# Refining a minibinder against an archaeal RNA-processing protein

The starting design was an 83-residue minibinder with four helices. Its target was an RNA-processing protein from the TACK group of archaea, possibly a single domain of it.

Target sequence: MQYGGAPLTSGITRLYCRVPLDRVGVLIGENGQVIRDLMRRTMTIIRVDSQNGTVVIEPESPNVPPINLLKAQDFIKAIAYGFSPERALRVLDEDQILLVIDLKQKVGPSPNHITRVKGRIIGEKGKARKIIEEMTGTYISVYDTYVAIIGDYESATAAREAIEMLIEGRQHATVYRYLERVMRQIKRRKITKLWE

Starting binder sequence: HMTLEERIRRALEEVLEQHEEARMLYEFFRREGNEEERGLLNFGVVYYMGKVLRARDEEEKEEVAQEFLRFLRKLYVTVRNSQ

This is the structural model for those sequences.
Amino acid sequence: MQYGGAPLTSGITRLYCRVPLDRVGVLIGENGQVIRDLMRRTMTIIRVDSQNGTVVIEPESPNVPPINLLKAQDFIKAIAYGFSPERALRVLDEDQILLVIDLKQKVGPSPNHITRVKGRIIGEKGKARKIIEEMTGTYISVYDTYVAIIGDYESATAAREAIEMLIEGRQHATVYRYLERVMRQIKRRKITKLWE
Amino acid sequence: HMTLEERIRRALEEVLEQHEEARMLYEFFRREGNEEERGLLNFGVVYYMGKVLRARDEEEKEEVAQEFLRFLRKLYVTVRNSQ
């Protein structure tokens, strides 16, 4: 199967995303420190419209690995979903992904339902979120009507499943037992892959 | 005697033949991708197949093929997050 029609050199080299206005300052950082560090690390040019939160990402040259555009976009989305710049940096690492759960989509737009679900995910003094983070080796943010997860594919997926169980009303103990089984299986697969 | 474009297309065909997941993801973006995603796919094809063509041995070619697959996977996760 061959891609034809358009010249190879005419492809799009630009990504778009949006950041809530109250998070634009976090993305830019004091004296532009955060956004400039991101551009340096990813070899991208990033323009932020501070009036509407629109962000445009371009490679600084044709030699930039294309995955860097996606990494930059994920960093910006991580900021938008409530991560500190320090934690958001993780998405730039090899094989790290950002997963997002839209709570409105899961439980409807009711503020009371969303607040209750957020309370279950965070838990007393943030304990539930911390336990899930520790068991899966992921970072988790609960912000506005979203839950965002940073981790490798299998770990982030496991954390998402645990959070969805909490959203559905499963007991925290049941969720933690599920995670113990899944994370053990994930570790076994990684050991077996290296062995083979 | 082949143009660079023809060499890139041939390299792509060989990588996709050898890596079924990459082929499935590539075809998904060809059929389902929006303009932005297809543009980035094209950028990725040129970038990674250019590296394949410059690779010195089969081991290096396979390393680049894995880089391309990781790029495709990350692009796919981005599409699913937008759903």
């Amino acid at each position: 199967m061959q891609y034809g029609g358009a010249p190879l050199t005419s492809g799009i080299t630009r990504l778009y995303c949006r950041v809530p206005l109250d998070r634009v300052g976090v993305l830019i950082g004091e004296n532009g420190q955060v956004i400039r560090d991101l551009m340096r690390r990813t070899m991208t040019i990033i323009r932020v419209d501070s009036q509407n939160g629109t962000v445009v990402i371009e490679p600084e040259s044709p030699n930039v690995p294309p995955i860097n555009l996606l990494k930059a976009q994920d960093f910006i989305k991580a900021i938008a979903y409530g991560f500190s710049p320090e934690r958001a940096l993780r998405v730039l690492d090899e094989d790290q992904i950002l997963l997002v759960i839209d709570l409105k989509q899961k439980v409807g737009p009711s503020p009371n339902h969303i607040t209750r679900v957020k309370g279950r995910i965070i838990g007393e003094k943030g304990k539930a979120r911390k336990i899930i983070e520790e068991m899966t080796g992921t970072y988790i943010s609960v912000y506005d009507t979203y839950v965002a997860i940073i981790g490798d594919y299998e770990s982030a997926t496991a954390a998402r499943e645990a959070i969805e169980m909490l959203i559905e009303g499963r007991q925290h103990a049941t969720v933690y037992r599920y995670l113990e089984r899944v994370m053990r299986q994930i570790k076994r697969r990684k050991i077996t892959k290296l062995w083979e | 005697h082949m143009t660079l474009e023809e060499r890139i297309r041939r390299a792509l065909e060989e990588v996709l033949e050898q890596h079924e997941e990459a082929r499935m993801l590539y075809e998904f973006f060809r059929r389902e991708g929006n303009e932005e995603e297809r543009g980035l796919l094209n950028f990725g094809v040129v970038y990674y197949m250019g590296k394949v063509l410059r690779a010195r041995d089969e081991e290096e070619k396979e390393e680049v093929a894995q880089e391309f697959l990781r790029f495709l996977r990350k692009l796919y996760v981005t599409v699913r997050n937008s759903q």

All structures and binding outcomes described here were computed by a structure prediction model rather than measured.

Binder helices 1 and 2 lay against the target's N-terminal segment, from Met1 to Leu8. Helix 3 reached the target strand bearing Leu15 and Tyr16, and the loop leading into Pro66. Helix 4 covered target Ile67 and Leu70, formed salt bridges with target Asp74 and Glu94, and extended to the strand bearing target Leu98.

Each mutant was built from and compared with the best design so far, called the reference. All substitutions were in the binder.

## 1. Val46 to Thr

Changing Val46 to Thr left the modelled interaction about the same, and the starting design remained the reference. In helix 3, valine had packed against target Leu8. Threonine, which has a hydroxyl in place of one methyl group, made no lasting contact. Binder Leu4 now reached target Leu8, perhaps compensating.

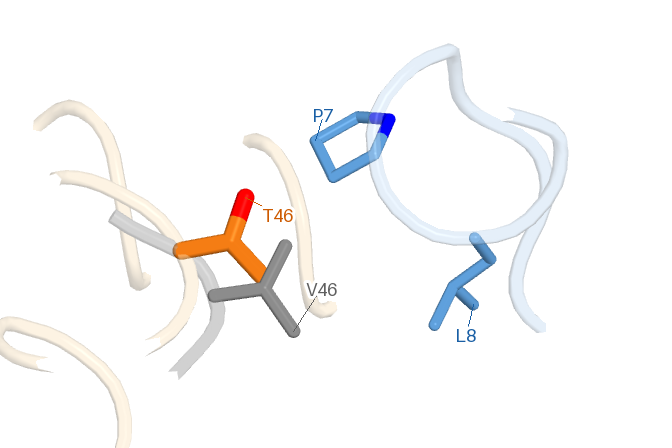
Val46 to Thr near target Pro7 and Leu8, with the old side chain gray, the new one orange and target residues blue. In every panel, a dashed line is a polar contact in that particular model; some don't hold up in repeat predictions, and the text doesn't count them.

## 2. Val46 to Phe

Substituting Val46 to Phe also made little difference to the modelled interaction and was not kept. The ring rested on target Leu8, as valine had. Since both a polar and a bulky replacement were tolerated, this position seemed undemanding.

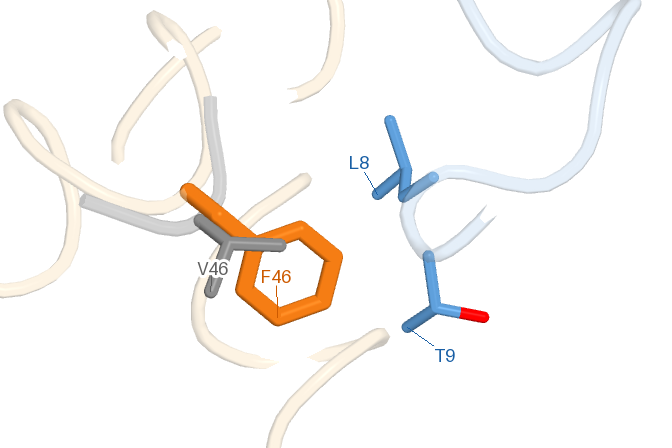
Val46 to Phe beside target Leu8 and Thr9.

## 3. Gly39 to Asn

With Gly39 to Asn, the modelled interaction became stronger, and this mutant became the reference. Glycine had offered no steady contact from helix 3. Asparagine packed against target Gly11 and hydrogen-bonded to the backbone of target Ile12, while binder Thr78 gained contact with target Leu70. A short amide suits the exposed backbone of a loop, which probably explained the gain.

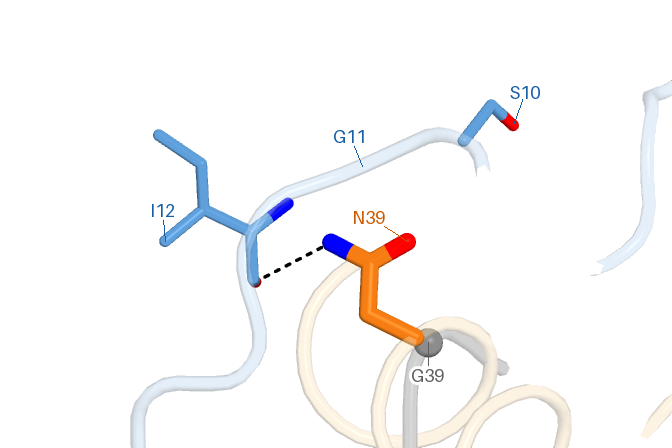
Gly39 to Asn beside target Ser10, Gly11 and Ile12.

## 4. Arg30 to Leu, Glu36 to Phe, Lys74 to Val

Together, Arg30 to Leu, Glu36 to Phe and Lys74 to Val weakened the modelled interaction and were discarded. Position 30 had little contact to lose. Phe36 still met target Leu15 but could not replace glutamate's hydrogen bond to the target Tyr16 backbone. In helix 4, Val74 kept target Ile67 and Leu70 but lacked lysine's salt bridge to target Asp74 and its bond to the target Gln96 backbone. Binder Asn39 also lost its hold. The added hydrophobicity apparently could not repay these polar losses.

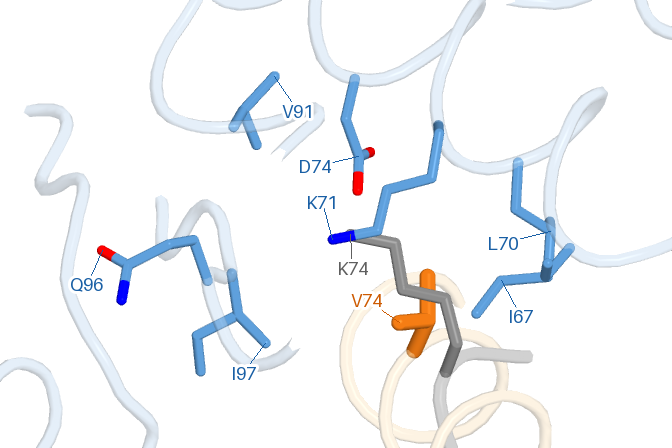
Lys74 to Val among target Ile67, Leu70, Asp74 and Gln96.

## 5. Phe43 to Asn

The modelled interaction grew weaker with Phe43 to Asn, so the reference stood. From helix 3, the ring had packed against target Thr13, Pro59, Pro62 and Pro66. Asparagine instead hydrogen-bonded to target Ser10 and Thr13, and binder Asn39 lost its loop contacts. Proline rings pack well against aromatic faces, and the new bonds were probably poor compensation for leaving them uncovered.

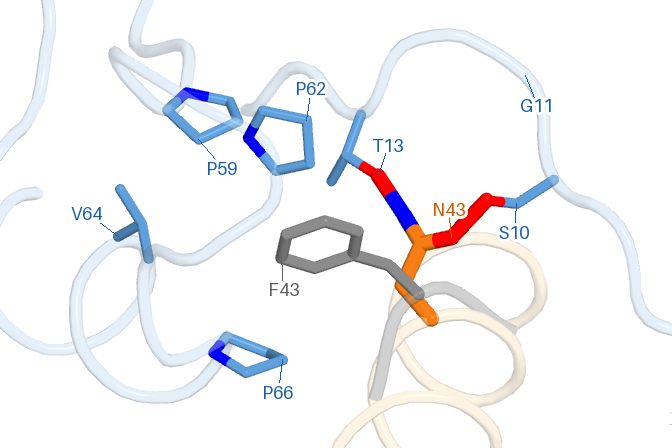
Phe43 to Asn among target Ser10, Thr13, Pro59, Pro62 and Pro66.

## 6. Glu13 to Asp, Leu75 to Glu, Asn81 to His

Combining Glu13 to Asp, Leu75 to Glu and Asn81 to His made the modelled interaction much weaker, and the mutant was rejected. The binder adopted a different pose. Position 13 left target Tyr3, position 75 left target Leu70, and position 81 lost its contacts with target Leu98 and Leu99. Placing a charge against a leucine was a plausible cause, although no substitution was tested alone.

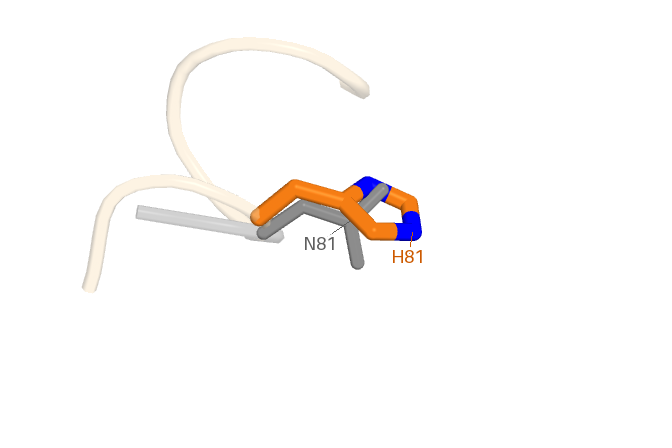
Asn81 to His, with the old binder laid onto the new pose and no target residue close enough to draw.

## 7. Glu27 to Phe, Glu37 to Leu, Asn81 to Gln

Glu27 to Phe, Glu37 to Leu and Asn81 to Gln strengthened the modelled interaction, and all were carried into the new reference. In helix 2, Phe27 packed against target Met1, Gln2 and Tyr3, where glutamate had no steady partner in the previous reference. Position 37 stayed off the interface. The longer amide of Gln81 moved its backbone hydrogen bond from target Leu98 to Val100. Either the added packing or the shifted bond could have helped.

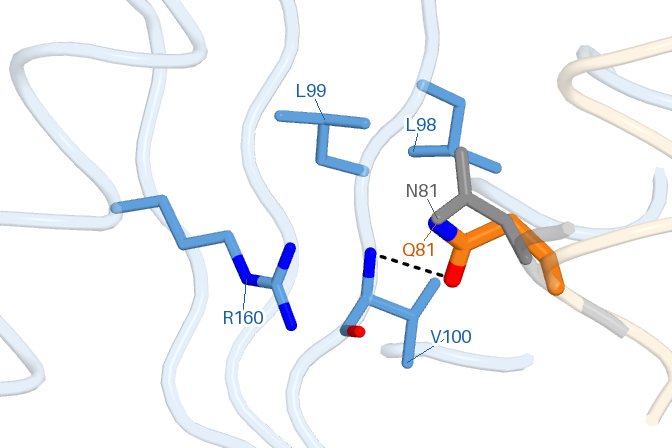
Asn81 to Gln near target Leu98, Leu99, Val100 and Arg160.

## 8. Arg9 to Leu, Phe43 to His, Phe71 to Ile, Gln81 to Val

A much weaker modelled interaction followed Arg9 to Leu, Phe43 to His, Phe71 to Ile and Gln81 to Val, and none was kept. Leu9 retained target Leu8 but gave up backbone bonds to target Gly4 and Ala6. His43 hydrogen-bonded to target Thr13 and Val64 but lost Pro62. Ile71 fell short of target Leu70, and Val81 touched target Leu99 without bonding to Val100. Trimming both phenylalanines may have loosened the hydrophobic centre of the interface.

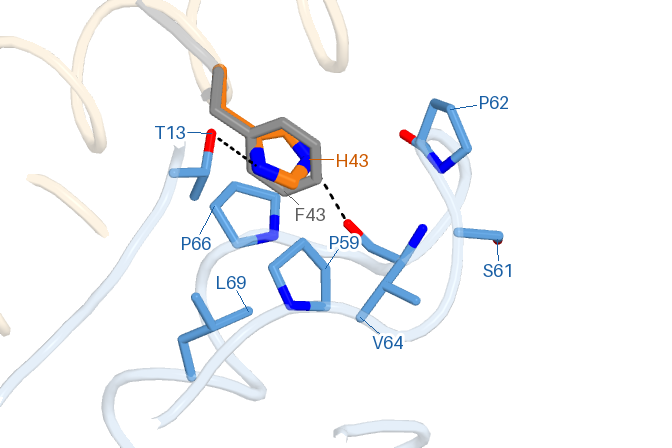
Phe43 to His among target Thr13, Pro59, Pro62, Val64 and Pro66.

## 9. Glu5 to Arg, Ile8 to Thr, Leu16 to Met, Phe71 to Gln

The mutant carrying Glu5 to Arg, Ile8 to Thr, Leu16 to Met and Phe71 to Gln had a far weaker modelled interaction and was dropped. It could not be placed reliably on the target, so its contacts were unknown. In the reference, the helix 1 positions lay by target Tyr3, Pro7 and Leu8, while Phe71 covered target Pro66, Ile67 and Leu70. Glutamine would be expected to suit that nonpolar patch poorly.

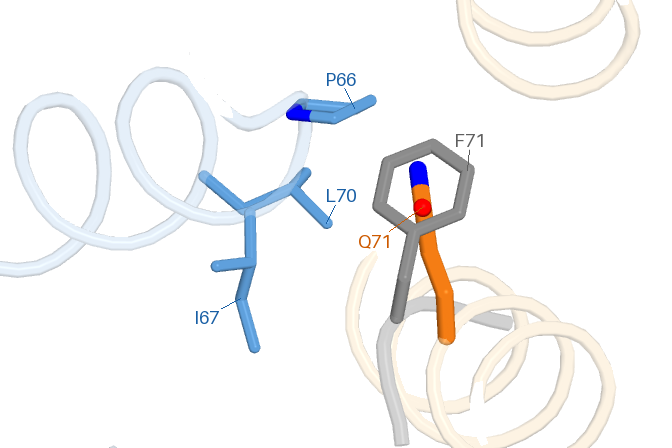
Phe71 to Gln with target Pro66, Ile67 and Leu70.

## 10. Phe27 to Glu, Leu40 to Ile, Phe43 to Tyr, Gly44 to Ala

Phe27 to Glu, Leu40 to Ile, Phe43 to Tyr and Gly44 to Ala left the modelled interaction essentially level, so the reference was retained. Glu27 traded packing on the target's N-terminus for a hydrogen bond to target Tyr3. Ile40 kept target Leu15 and exchanged Leu70 for Thr13 and Leu69, while Ala44 settled onto target Pro66. Tyr43 preserved the proline packing and added backbone bonds to target Ser61, Pro62 and Val64. A large aromatic ring appeared to remain acceptable here, although gains and losses may have cancelled.

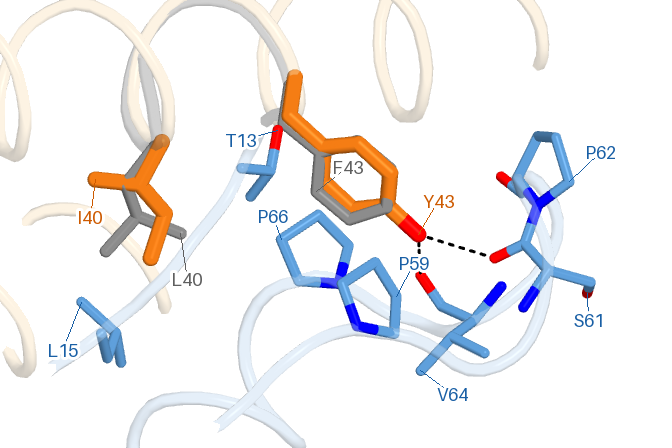
Phe43 to Tyr and Leu40 to Ile near target Thr13, Leu15, Pro59, Pro62 and Pro66.

## 11. Arg9 to Leu, Glu13 to Asp, Gly44 to Ala, Tyr76 to Arg

The modelled interaction became stronger with Arg9 to Leu, Glu13 to Asp, Gly44 to Ala and Tyr76 to Arg, which together defined the new reference. Leu9 exchanged arginine's backbone bonds for packing on target Tyr3, while keeping Leu8. Asp13 withdrew from target Tyr3, and position 76 had no steady partner before or after. Ala44 placed a methyl against target Pro66, which glycine had only grazed, and binder Phe43 reached target Leu69. Closer nonpolar packing may have helped, but Leu9 and Ala44 had each appeared in an unimproved mutant, so neither could be credited alone.

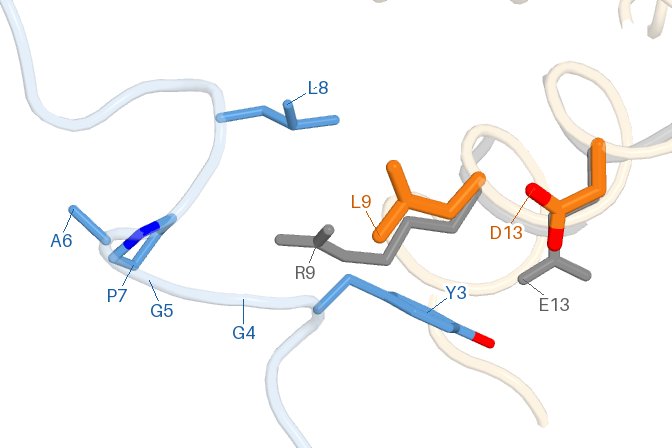
Arg9 to Leu and Glu13 to Asp beside the target segment from Tyr3 to Leu8.

## 12. Glu36 to Trp, Tyr47 to Leu, Phe71 to Val

Introducing Glu36 to Trp, Tyr47 to Leu and Phe71 to Val greatly weakened the modelled interaction, and the set was discarded. The binder sat differently, with Trp36 on target Gln2 and Tyr3 instead of Leu15 and Tyr16. Tyr47 had lined the target from Asn63 to Pro66, but Leu47 merely brushed target Leu15, and Val71 only skimmed target Ile12. The smaller side chains probably could not hold the surface around target Pro66.

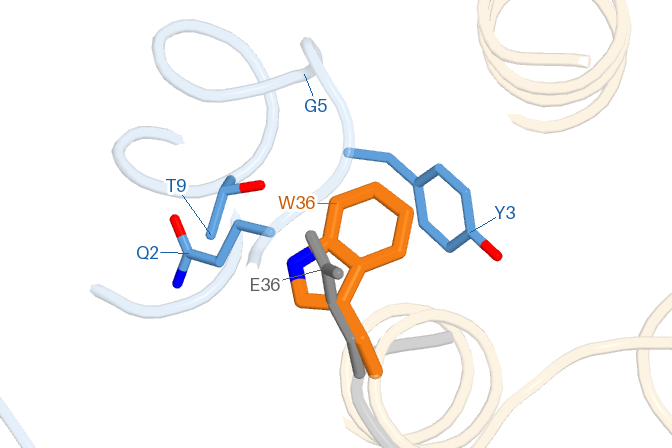
Glu36 to Trp near target Gln2, Tyr3, Gly5 and Thr9, with the old binder laid onto the new pose.

## 13. Leu4 to Glu, Leu9 to Tyr, Arg80 to Glu

Leu4 to Glu, Leu9 to Tyr and Arg80 to Glu had no clear effect on the modelled interaction and were not adopted. Positions 4 and 80 had no steady target contact in either form. Tyr9 kept target Leu8 but released Tyr3, which binder Asp13 and Leu16 picked up. Helix 1 seemed able to meet this segment in several comparable ways.

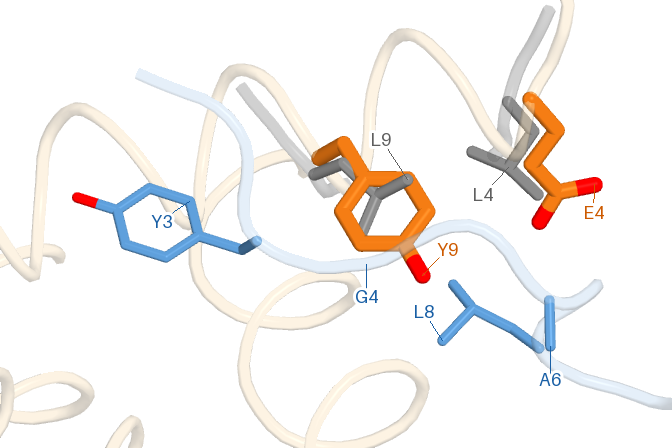
Leu9 to Tyr and Leu4 to Glu near target Tyr3, Gly4, Ala6 and Leu8.

## 14. Glu5 to Trp, Leu9 to Arg, Asn42 to Arg, Tyr47 to Met

With Glu5 to Trp, Leu9 to Arg, Asn42 to Arg and Tyr47 to Met, the modelled interaction became far weaker, and the reference stayed. No dependable pose emerged, leaving the cause uncertain. Positions 5, 9 and 42 had all touched target Leu8, so larger side chains might have crowded it, although earlier references had accommodated Arg9. Methionine also removed the ring that had covered target Asn63 through Pro66.

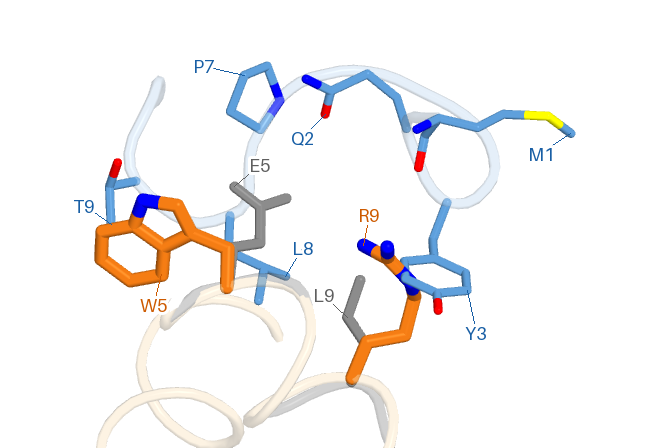
Glu5 to Trp and Leu9 to Arg near target Tyr3, Pro7 and Leu8, with the mutant laid onto the earlier design's pose.

## 15. Arg70 to Val

The modelled interaction was largely indifferent to Arg70 to Val, which was not kept. Although this helix 4 arginine had paired with target Glu94 in the starting design, it now only skirted target Ile67, Glu94 and Asp95. Valine lightly touched target Ile67. The positive charge therefore seemed dispensable.

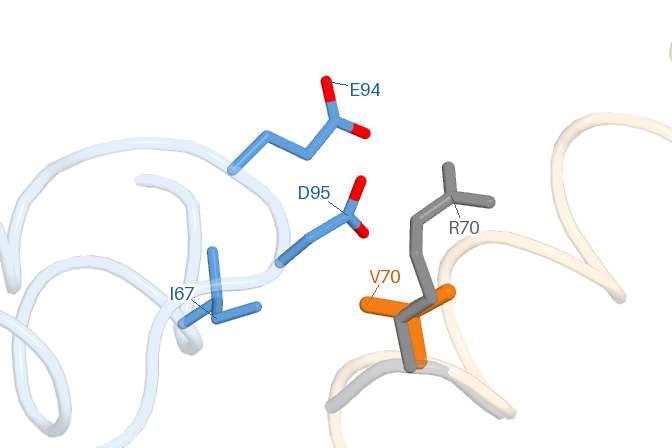
Arg70 to Val near target Ile67, Glu94 and Asp95.

## 16. Leu40 to His, Ala44 to Glu, Phe71 to Met, Lys74 to Gln

Leu40 to His, Ala44 to Glu, Phe71 to Met and Lys74 to Gln produced a much weaker modelled interaction and were rejected. In the changed pose, His40 made only glancing contacts, as leucine had, and positions 44, 71 and 74 lost the target altogether. Glutamate was probably too large and polar for the space against target Pro66, and neutral glutamine could not form a salt bridge with target Asp74.

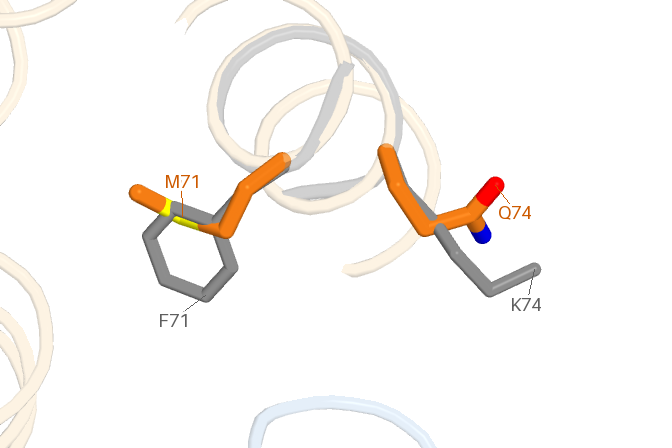
Lys74 to Gln and Phe71 to Met, with the old binder laid onto the new pose and no target residue close enough to draw.

## 17. Asn39 to Ser, Leu75 to Gly, Val77 to Ile

The modelled interaction weakened sharply with Asn39 to Ser, Leu75 to Gly and Val77 to Ile, leaving the reference unchanged. The shorter Ser39 lost the backbone bond to target Ile12, and Gly75 scarcely reached target Leu70. Ile77 packed on target Ile97, as valine had. The first two substitutions were the likelier causes, and glycine may also have destabilized helix 4.

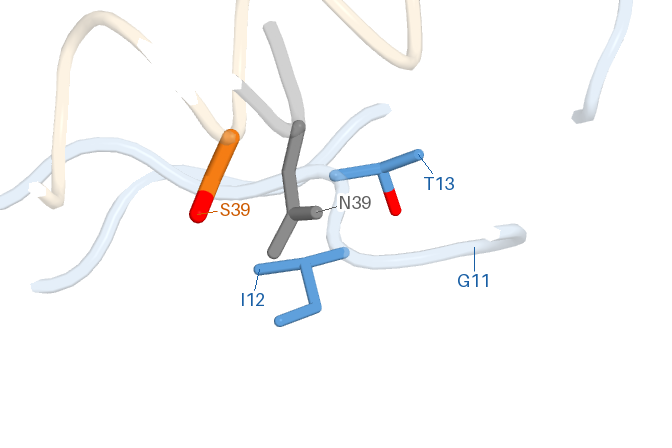
Asn39 to Ser beside target Gly11, Ile12 and Thr13.

## 18. Glu36 to Asp, Phe43 to Arg, Lys74 to Gln, Gln81 to Arg

Glu36 to Asp, Phe43 to Arg, Lys74 to Gln and Gln81 to Arg left the modelled interaction far weaker and were not retained. The pose shifted, and Asp36 no longer reached target Leu15 or Tyr16. Arg43 bonded to the target Pro62 backbone but gave up the proline packing, while Gln74 kept only target Ile67. Arg81 left target Val100 for the Leu98 backbone and took over the salt bridge to target Asp74, which apparently could not offset the losses.

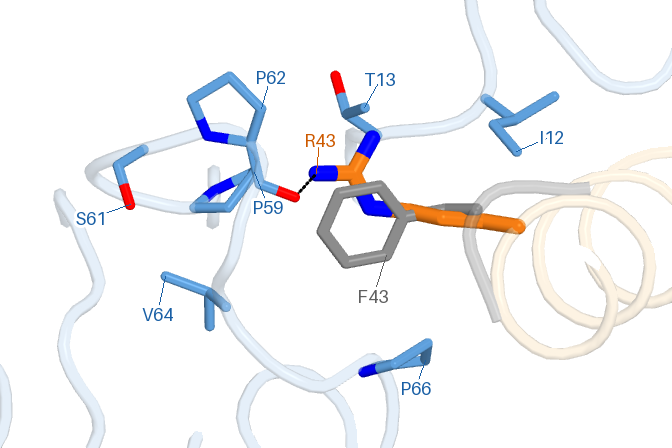
Phe43 to Arg among target Thr13, Pro59, Pro62 and Pro66.

## The final design and what the target wanted

Mutant 11 was the best design overall, with a confidently predicted interface and a far stronger modelled interaction than the starting design. It carried Arg9 to Leu, Glu13 to Asp, Glu27 to Phe, Glu37 to Leu, Gly39 to Asn, Gly44 to Ala, Tyr76 to Arg and Asn81 to Gln.

Final binder sequence: HMTLEERILRALDEVLEQHEEARMLYFFFRREGNEELRNLLNFAVVYYMGKVLRARDEEEKEEVAQEFLRFLRKLRVTVRQSQ

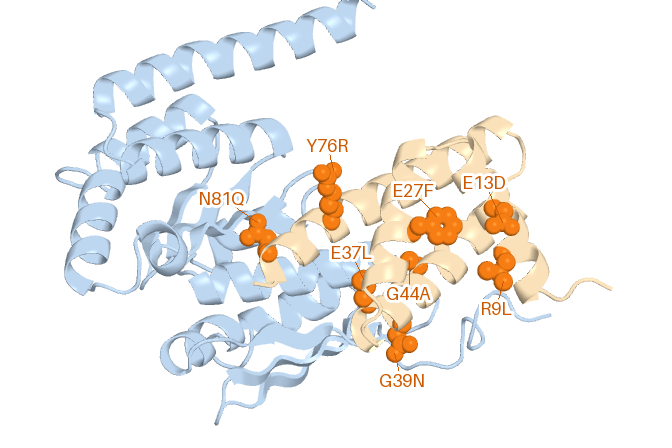
The final complex, with the target pale blue, the binder pale orange and side chains that differ from the start as orange spheres.

The predictions favored nonpolar coverage of the target's proline-rich loop and adjoining helix by binder helices 3 and 4. This meant Phe or Tyr at position 43, aromatic rings at 47 and 71, a small residue at 44, and leucine at 75 against target Leu70. Of these, only position 43 was tested alone, so the other preferences were inferred from combined substitutions.

Around that centre, the predictions favored polar side chains with enough reach. Binder Asn39, bonded to the target Ile12 backbone, was the only substitution shown to help by itself. Binder Glu36 and Gln81 engaged the backbone of target Tyr16 and Val100, and binder Lys74 paired with target Asp74. Binder positions 9, 46 and 70 allowed more variety.

The changes to avoid, by these predictions, were shrinking the central aromatic residues, putting charges against the nonpolar patch, and removing the polar anchors. New hydrogen bonds did not appear to make up for lost aromatic packing.